User: An antibody Fv covers a patch of strands and loops on a biotin attachment protein from Alphaproteobacteria. What is that surface like?

Target: MNMFDIKLTKLGQTMEEGTVTAWFRTVGERFEVGDPLYECETEKALTEVEATRAGILREILVSDGDVVEVGTVIARADEVD

Starting Fv: VH: EVQLVQSGAEVKKPGSSVKVSCKASGGIFKYYTMSWVRQAPGQGLEWMGGISLIRGTANYAQKFQGRVTITADESTSTAYMELSSLRSEDTAVYYCARKDIVSPIPVDSWGQGTLVTVSS VL: NFMLTQPHSVSESPGKTVTISCTRSSGNIGLLSVYWYQQRPGSAPTTVIYRNDKRPSGVPDRFSGSIDSSSNSASLTISGLKTEDEADYYCQSRVFGKGIWVFGGGTKLTVL

The two are predicted to dock like this:
């Protein structure tokens, strides 16, 4: 069993921080590459971020009120395969 | 079927404090962001502050900074708002509101409201 | 900070359509999630629109939300008006980077 970190994605050249405003999977739910995974609110955009890896969501580490830097671990998932 | 149940109405004198509770049932409490919103008679909604339960951090509206304290007790699934140095203009209905971002469809829930009357 | 400006009141006949505007004074309204709340007299608010244009379960599809970036506004549209839609309606958004909520002043909808 291997776990991986889900980090706040850089969504634009000047993005330094953002807020996760929604998750499109619940804890324990499987997701596939290309599935919408979370919504991110930045100074420039409100953007749905797609999964780049398949996994099972295990832990959410930020709330809607938390502004975090690009690269912050915002969730953890189990690898699948 | 997440429900928020608030403590009962209170009558307070100017200069005192009030602490309103908001007990949540259903869902996973630690994933909530709990906000407090008040409404004076005949007036609109006014955000007072909120708390992120994952990180345990509270934010307050500038107007209430220094007078309001928002806390939570995970073991009882209860959030609290304490407002000190009460004045007559603090007479309002106080609501707690929950946001849960874990669900694929975020569901906001509001408590029933708590009337706080400040009179001499 | 910014303000959200709503008309004080609107009215329309049953069966018709009404639109309630919510104009943001500064910053781009389209960059942050807008919520709409319904409050009937004597009751707590309930969410009728989240994340700009999404309906919670149980909210009729005659309620819709939209964003107009050119006027820097959000709109709540209620078609097929019913007498039970008579209520106060509030828009809400956030200050980016601070977790601070801002409510519009509210709109009283009368169904005549």
């Amino acid at each position: 069993m291997n776990m991986f970190d889900i980090k706040l994605t850089k969504l634009g050249q000047t993005m330094e921080e953002g807020t996760v405003t929604a998750w499109f999977r619940t804890v324990g739910e499987r997701f596939e590459v290309g599935d919408p995974l979370y919504e991110c609110e930045t100074e420039k955009a409100l953007t749905e971020v797609e999964a780049t890896r398949a996994g099972i969501l295990r832990e959410i580490l930020v709330s809607d009120g938390d502004v975090v830097e690009v690269g912050t671990v915002i969730a953890r998932a189990d690898e699948v395969d | 079927e997440v429900q928020l149940v608030q403590s009962g109405a209170e009558v307070k004198k100017p200069g005192s404090s009030v602490k309103v509770s908001c007990k949540a049932s259903g869902g996973i409490f630690k994933y909530y962001t709990m906000s407090w919103v008040r409404q004076a008679p005949g007036q609109g909604l006014e955000w007072m502050g909120g708390i992120s339960l994952i990180r345990g951090t509270a934010n307050y509206a500038q107007k209430f900074q220094g007078r309001v304290t928002i806390t939570a007790d995970e073991s009882t699934s209860t959030a609290y708002m304490e407002l000190s140095s009460l004045r007559s203009e603090d007479t309002a209905v106080y609501y707690c509101a929950r946001k849960d971002i874990v669900s694929p469809i975020p569901v906001d829930s509001w408590g029933q409201g708590t009337l706080v009357t400040v009179s001499s | 900070n910014f303000m959200l400006t709503q008309p004080h009141s609107v009215s329309e006949s049953p069966g018709k359509t009404v639109t309630i505007s919510c104009t943001r004074s500064s910053g781009n309204i389209g960059l942050l999630s807008v919520y709409w709340y319904q409050q009937r007299p004597g009751s707590a608010p309930t969410t009728v629109i989240y994340r700009n244009d999404k309906r919670p379960s149980g909210v009729p599809d005659r309620f819709s939300g939209s964003i107009d970036s050119s006027s820097n506004s959000a709109s709540l549209t209620i078609s097929g008006l019913k007498t039970e839609d008579e209520a106060d309606y509030y828009c809400q958004s956030r200050v980016f980077g601070k977790g601070i909520w801002v409510f519009g002043g509210g709109t009283k909808l009368t169904v005549l």

Expert: It combines hydrophobic residues, including Phe24, Val27 and Ile60, with acidic ones, including Glu39, Glu41, Asp64 and Asp66. All structures and binding outcomes here are computed, not measured. Numbering is sequential along each chain, and residues with no chain label belong to the target.

User: Heavy-chain Arg55 forms a salt bridge with Asp66. What does Arg55→Phe do?

Expert: It is predicted to be very damaging. No reliable binding pose emerges, perhaps because the ring cannot pair with the acid.

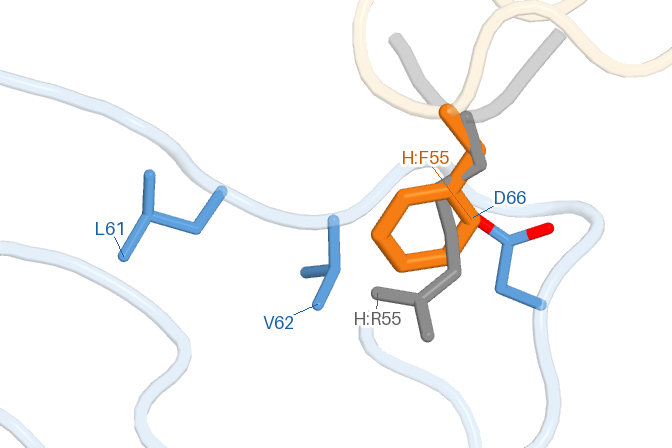
Heavy-chain Arg55→Phe, with the old side chain gray, the new one orange, and target Leu61, Val62 and Asp66 blue. Here and below, any dashes link polar atoms that lie close in one sampled model; the text follows the consensus of the predictions, so the two can differ.

User: Light-chain Phe96 lies against Glu41, Thr42 and Glu43. What about Phe96→Leu?

Expert: The modelled interface improves, making this the running best. Leucine trades Thr42 for Lys44 and Ala45, so a smaller, branched side chain may fit this loop better.

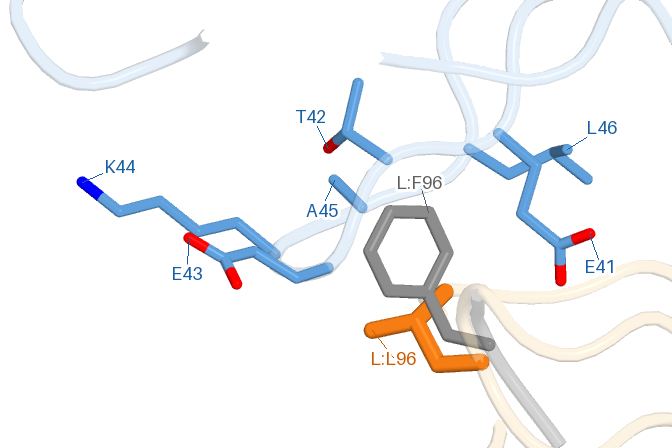
Light-chain Phe96→Leu beside target Glu41 through Leu46, with the old binder overlaid on the new pose.

User: What about light-chain Gly30→Arg with Leu96→Phe? The glycine has no steady contact, while the leucine touches Glu41 and Glu43 through Ala45.

Expert: That is a predicted loss. Arginine finds no partner, and phenylalanine gives up Lys44 and Ala45, a plausible cause.

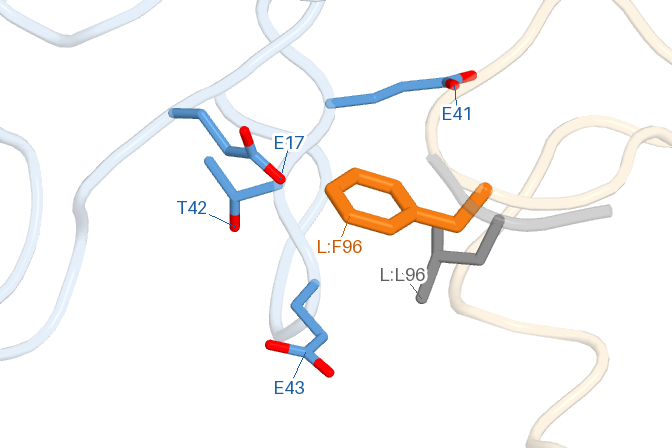
Light-chain Leu96→Phe near target Glu41 through Glu43, with the old binder overlaid on the new pose.

User: And light-chain Leu96→Phe with heavy-chain Asp100→Ser, at another position without steady contact?

Expert: The pair is predicted to be deleterious. Serine stays uninvolved and phenylalanine again misses Lys44 and Ala45, consistent with a preference for leucine.

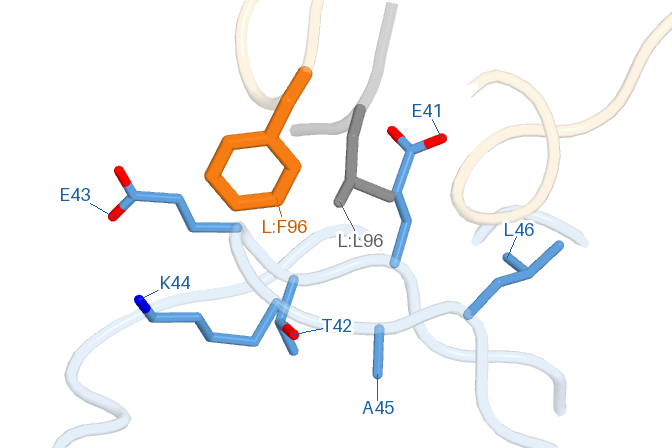
Light-chain Leu96→Phe beside target Glu41 through Leu46.

User: Light-chain Arg94 bridges Glu41 and Asp64, and heavy-chain Tyr32 has no steady partner. How do Arg94→His and Tyr32→Asn fare?

Expert: The modelled interface deteriorates. Histidine hydrogen-bonds to Glu41, and asparagine only grazes Ser63. Mostly uncharged, histidine replaces neither salt bridge, which may explain the loss.

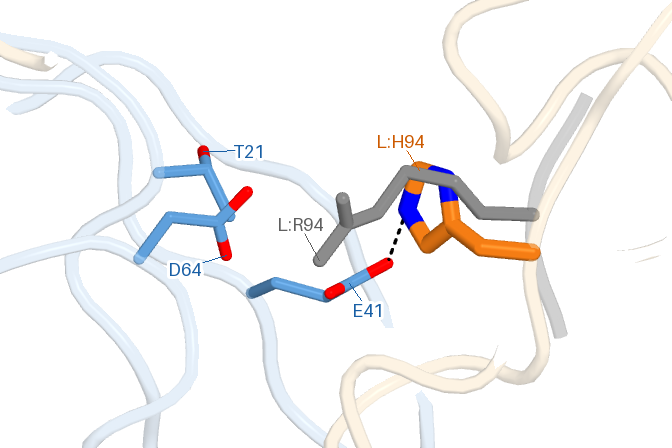
Light-chain Arg94→His near target Glu41 and Asp64.

User: Suppose light-chain Arg94→Tyr accompanies heavy-chain Arg55→Lys, where the arginine now simply rests against Asp66?

Expert: The predicted loss is large, with no dependable pose. Lysine keeps a positive charge and tyrosine removes one, but their effects cannot be separated.

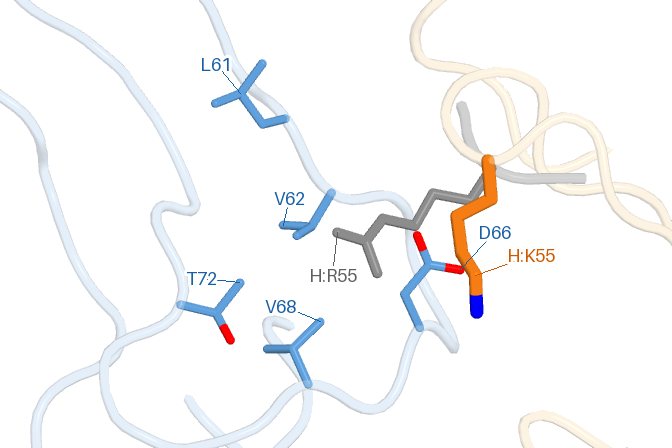
Heavy-chain Arg55→Lys near target Leu61, Val62 and Asp66.

User: Heavy-chain Tyr31 touches Val27, and heavy-chain Pro104 touches Phe24. What about Tyr31→Trp with Pro104→Met?

Expert: They are predicted to be strongly deleterious. The binder cannot be placed confidently; added bulk or a looser loop could be responsible.

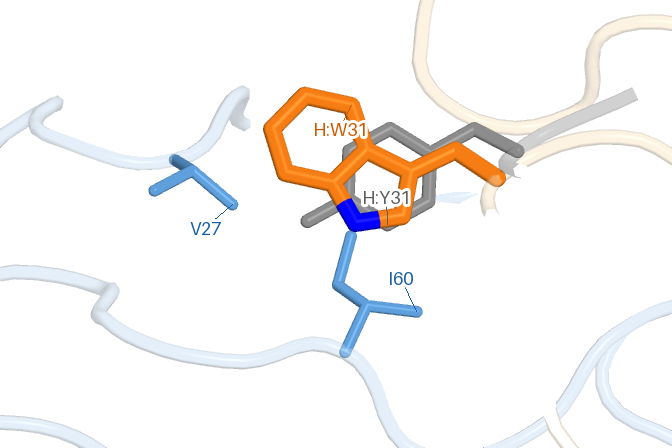
Heavy-chain Tyr31→Trp near target Val27 and Ile60.

User: Heavy-chain Val102 sits on Ile60, and light-chain Gly30 has no partner. What follows from Val102→Thr and Gly30→Ile?

Expert: A predicted gain makes this the running best. Threonine, similar to valine in shape, keeps Ile60, while isoleucine makes no steady contact. Packing grows elsewhere, including heavy-chain Tyr31 against Ile60, so the benefit may be indirect.

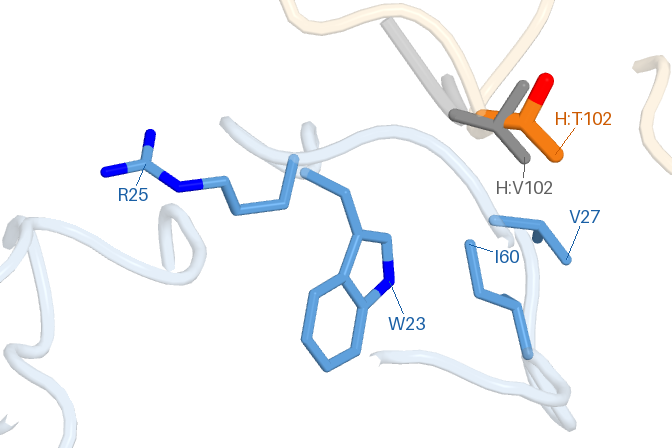
Heavy-chain Val102→Thr near target Trp23, Val27 and Ile60.

User: Light-chain Leu96 now touches Glu41, Glu43, Ala45 and Leu46, and the light-chain Gly97 backbone hydrogen-bonds to Glu41 and Thr42. What about Leu96→Arg with Gly97→Asn?

Expert: The modelled interface deteriorates sharply. Arginine forms a salt bridge with Glu41 and asparagine bonds to Thr19. These apparently cannot replace the packing on Ala45 and Leu46 and glycine's backbone bonds.

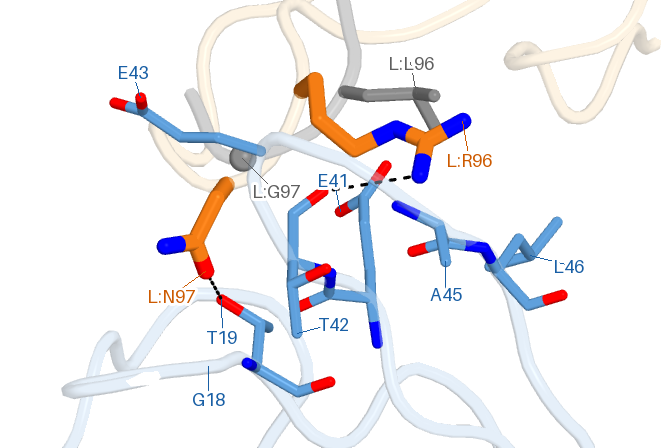
Light-chain Leu96→Arg and Gly97→Asn near target Thr19, Glu41 and Thr42.

User: And light-chain Gly97→Asp alone, starting from those same backbone bonds?

Expert: It is predicted to be highly damaging. The bonds disappear, and the new carboxylate lies near Glu17 and Glu43, which probably repel it.

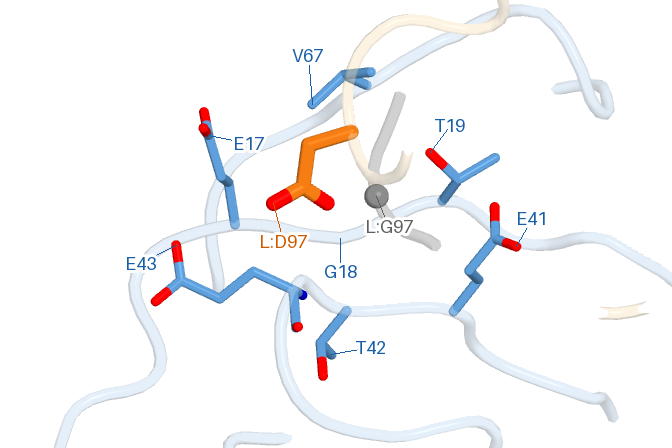
Light-chain Gly97→Asp near target Glu17 and Glu43.

User: Heavy-chain Lys99 pairs with Asp64 and bonds to the Thr21 backbone. How does Lys99→Tyr do?

Expert: It brings a large predicted loss. Tyrosine reaches both residues but forms no salt bridge, suggesting that charge or a slimmer shape matters here.

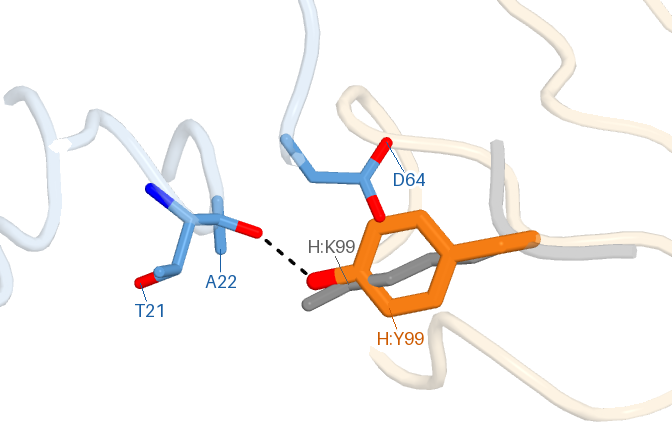
Heavy-chain Lys99→Tyr near target Thr21 and Asp64.

User: What about heavy-chain Arg55→Phe, beside Asp66, with light-chain Arg51→Met, where arginine just brushes Ala22, Phe24 and Glu39?

Expert: This is predicted to be severely deleterious, and no trustworthy pose results. The phenylalanine change does similar harm alone in the starting design, so methionine's share is unclear.

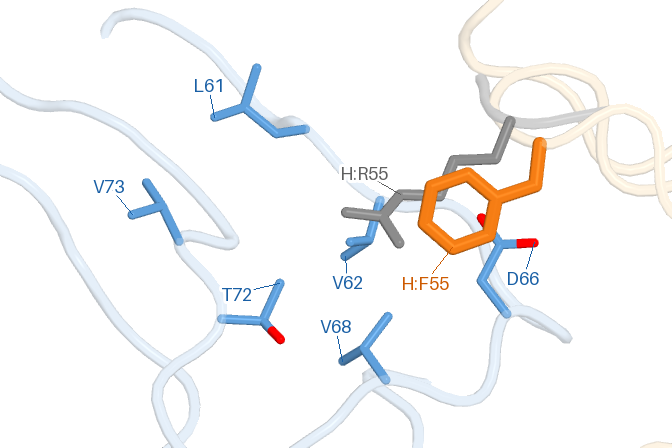
Heavy-chain Arg55→Phe near target Leu61, Asp66 and Val68.

User: Heavy-chain Thr57 bonds to Asp66, and heavy-chain Ile101 nestles among Thr21, Ala22, Trp23, Ile60, Ser63 and Asp64. What about Thr57→Ser with Ile101→Tyr?

Expert: The modelled interface deteriorates greatly. Tyrosine adds bonds to the Val20 and Val62 backbones, but the new serine and heavy-chain Ser52 both lack the earlier bonds to Asp66. The ring may displace its neighbors, though either change could be responsible.

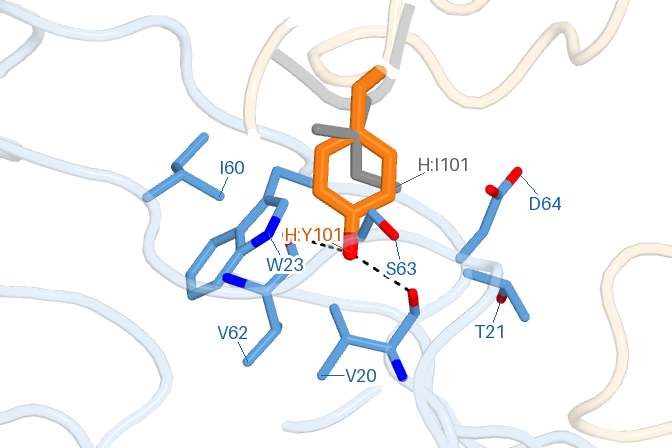
Heavy-chain Ile101→Tyr near target Val20, Trp23 and Val62.

User: What does heavy-chain Arg55→Asp do at the Asp66 contact?

Expert: A large loss is predicted, without a reliable pose. Repulsion between the two acids is a reasonable guess.

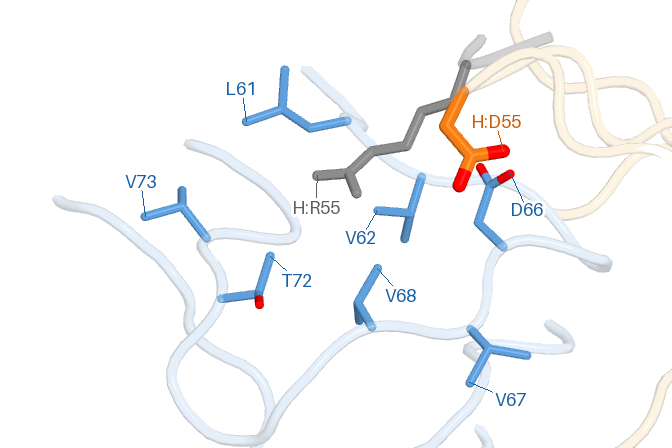
Heavy-chain Arg55→Asp near target Leu61 and Asp66, with the variant overlaid on the earlier pose.

User: Heavy-chain Thr33 touches Asp64 and bonds to its backbone. What about Thr33→Arg?

Expert: It is predicted to be very damaging. Arginine keeps those contacts and adds Gly65, while heavy-chain Ser52 loses Gly65 and heavy-chain Tyr31 loses Ile60. Crowding may outweigh the attraction of opposite charges.

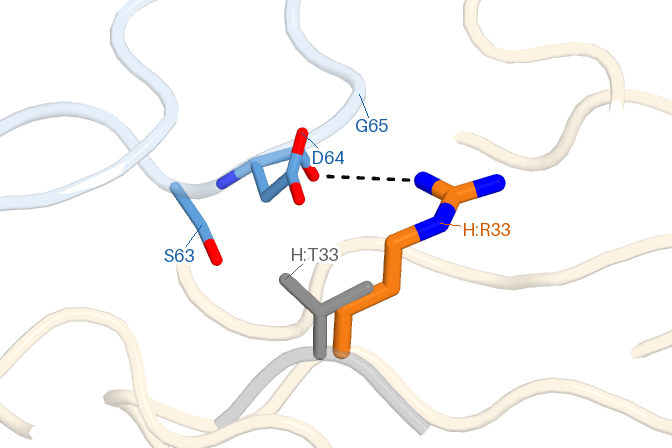
Heavy-chain Thr33→Arg near target Ser63, Asp64 and Gly65.

User: Heavy-chain Pro106 has no steady contact, and light-chain Gly97 bonds to Glu41 and Thr42. How do Pro106→Ala and Gly97→Leu fare?

Expert: They are predicted to be beneficial, and the design becomes the running best. Leucine keeps the backbone bond to Glu41 and lies against Gly18, Thr42 and Glu43. Packing without added charge may help, although alanine could also contribute indirectly.

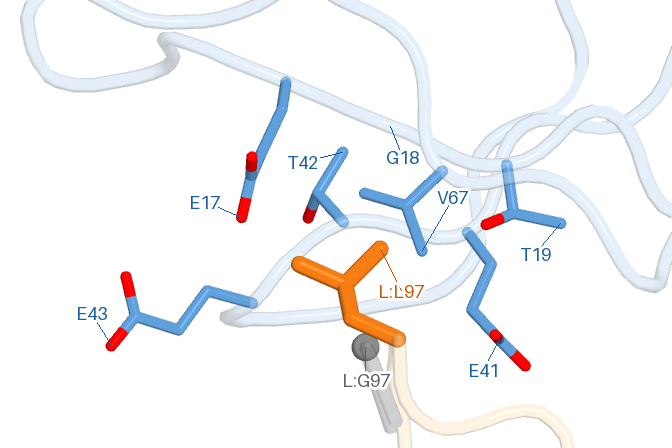
Light-chain Gly97→Leu near target Gly18 and Glu41 through Glu43.

User: Heavy-chain Ile54 covers Ile60 through Ser63, and heavy-chain Pro104 still meets Phe24. What about Ile54→Thr with Pro104→Val?

Expert: The predicted loss is large. Threonine bonds to Ser63 but leaves Ile60, while valine keeps Phe24. Less hydrophobic cover or a less rigid loop could explain it.

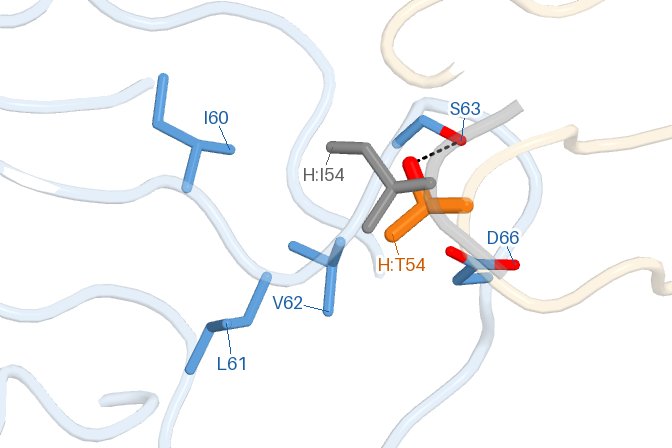
Heavy-chain Ile54→Thr near target Ile60 through Ser63.

User: Which design is best overall, and what does this target want?

Expert: The best carries heavy-chain Val102→Thr and Pro106→Ala with light-chain Gly30→Ile, Phe96→Leu and Gly97→Leu, a large predicted gain over the start.

Final Fv: VH: EVQLVQSGAEVKKPGSSVKVSCKASGGIFKYYTMSWVRQAPGQGLEWMGGISLIRGTANYAQKFQGRVTITADESTSTAYMELSSLRSEDTAVYYCARKDITSPIAVDSWGQGTLVTVSS VL: NFMLTQPHSVSESPGKTVTISCTRSSGNIILLSVYWYQQRPGSAPTTVIYRNDKRPSGVPDRFSGSIDSSSNSASLTISGLKTEDEADYYCQSRVLLKGIWVFGGGTKLTVL

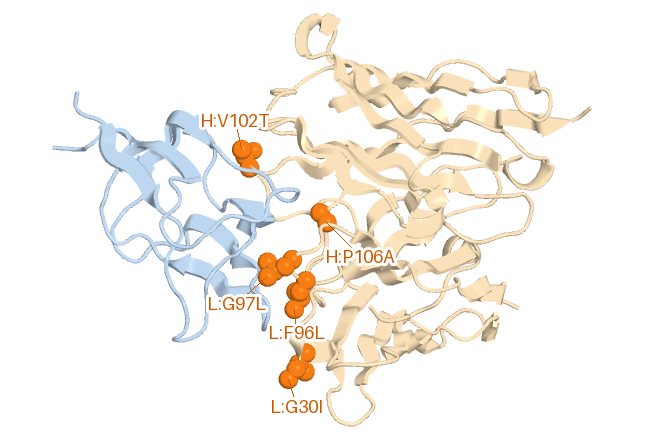
The final complex, with the target pale blue, the binder pale orange and changed side chains as orange spheres.

The predictions favor keeping well-placed positive charges: heavy-chain Arg55 by Asp66, heavy-chain Lys99 by Asp64, and probably light-chain Arg94 between Glu41 and Asp64 and light-chain Arg51 by Glu39. They favor leucine at light-chain position 96, and probably 97, along the loop that follows Glu41. Heavy-chain Tyr31, Ile54, Ile101 and Pro104 cover the hydrophobic patch and appear worth keeping, though that evidence comes from paired changes.

They disfavor acids at heavy-chain position 55 or light-chain position 97, and a long arginine in place of the small, polar heavy-chain Thr33. Even on this acidic surface, a new salt bridge or hydrogen bond is no guarantee of a predicted gain when existing contacts are lost.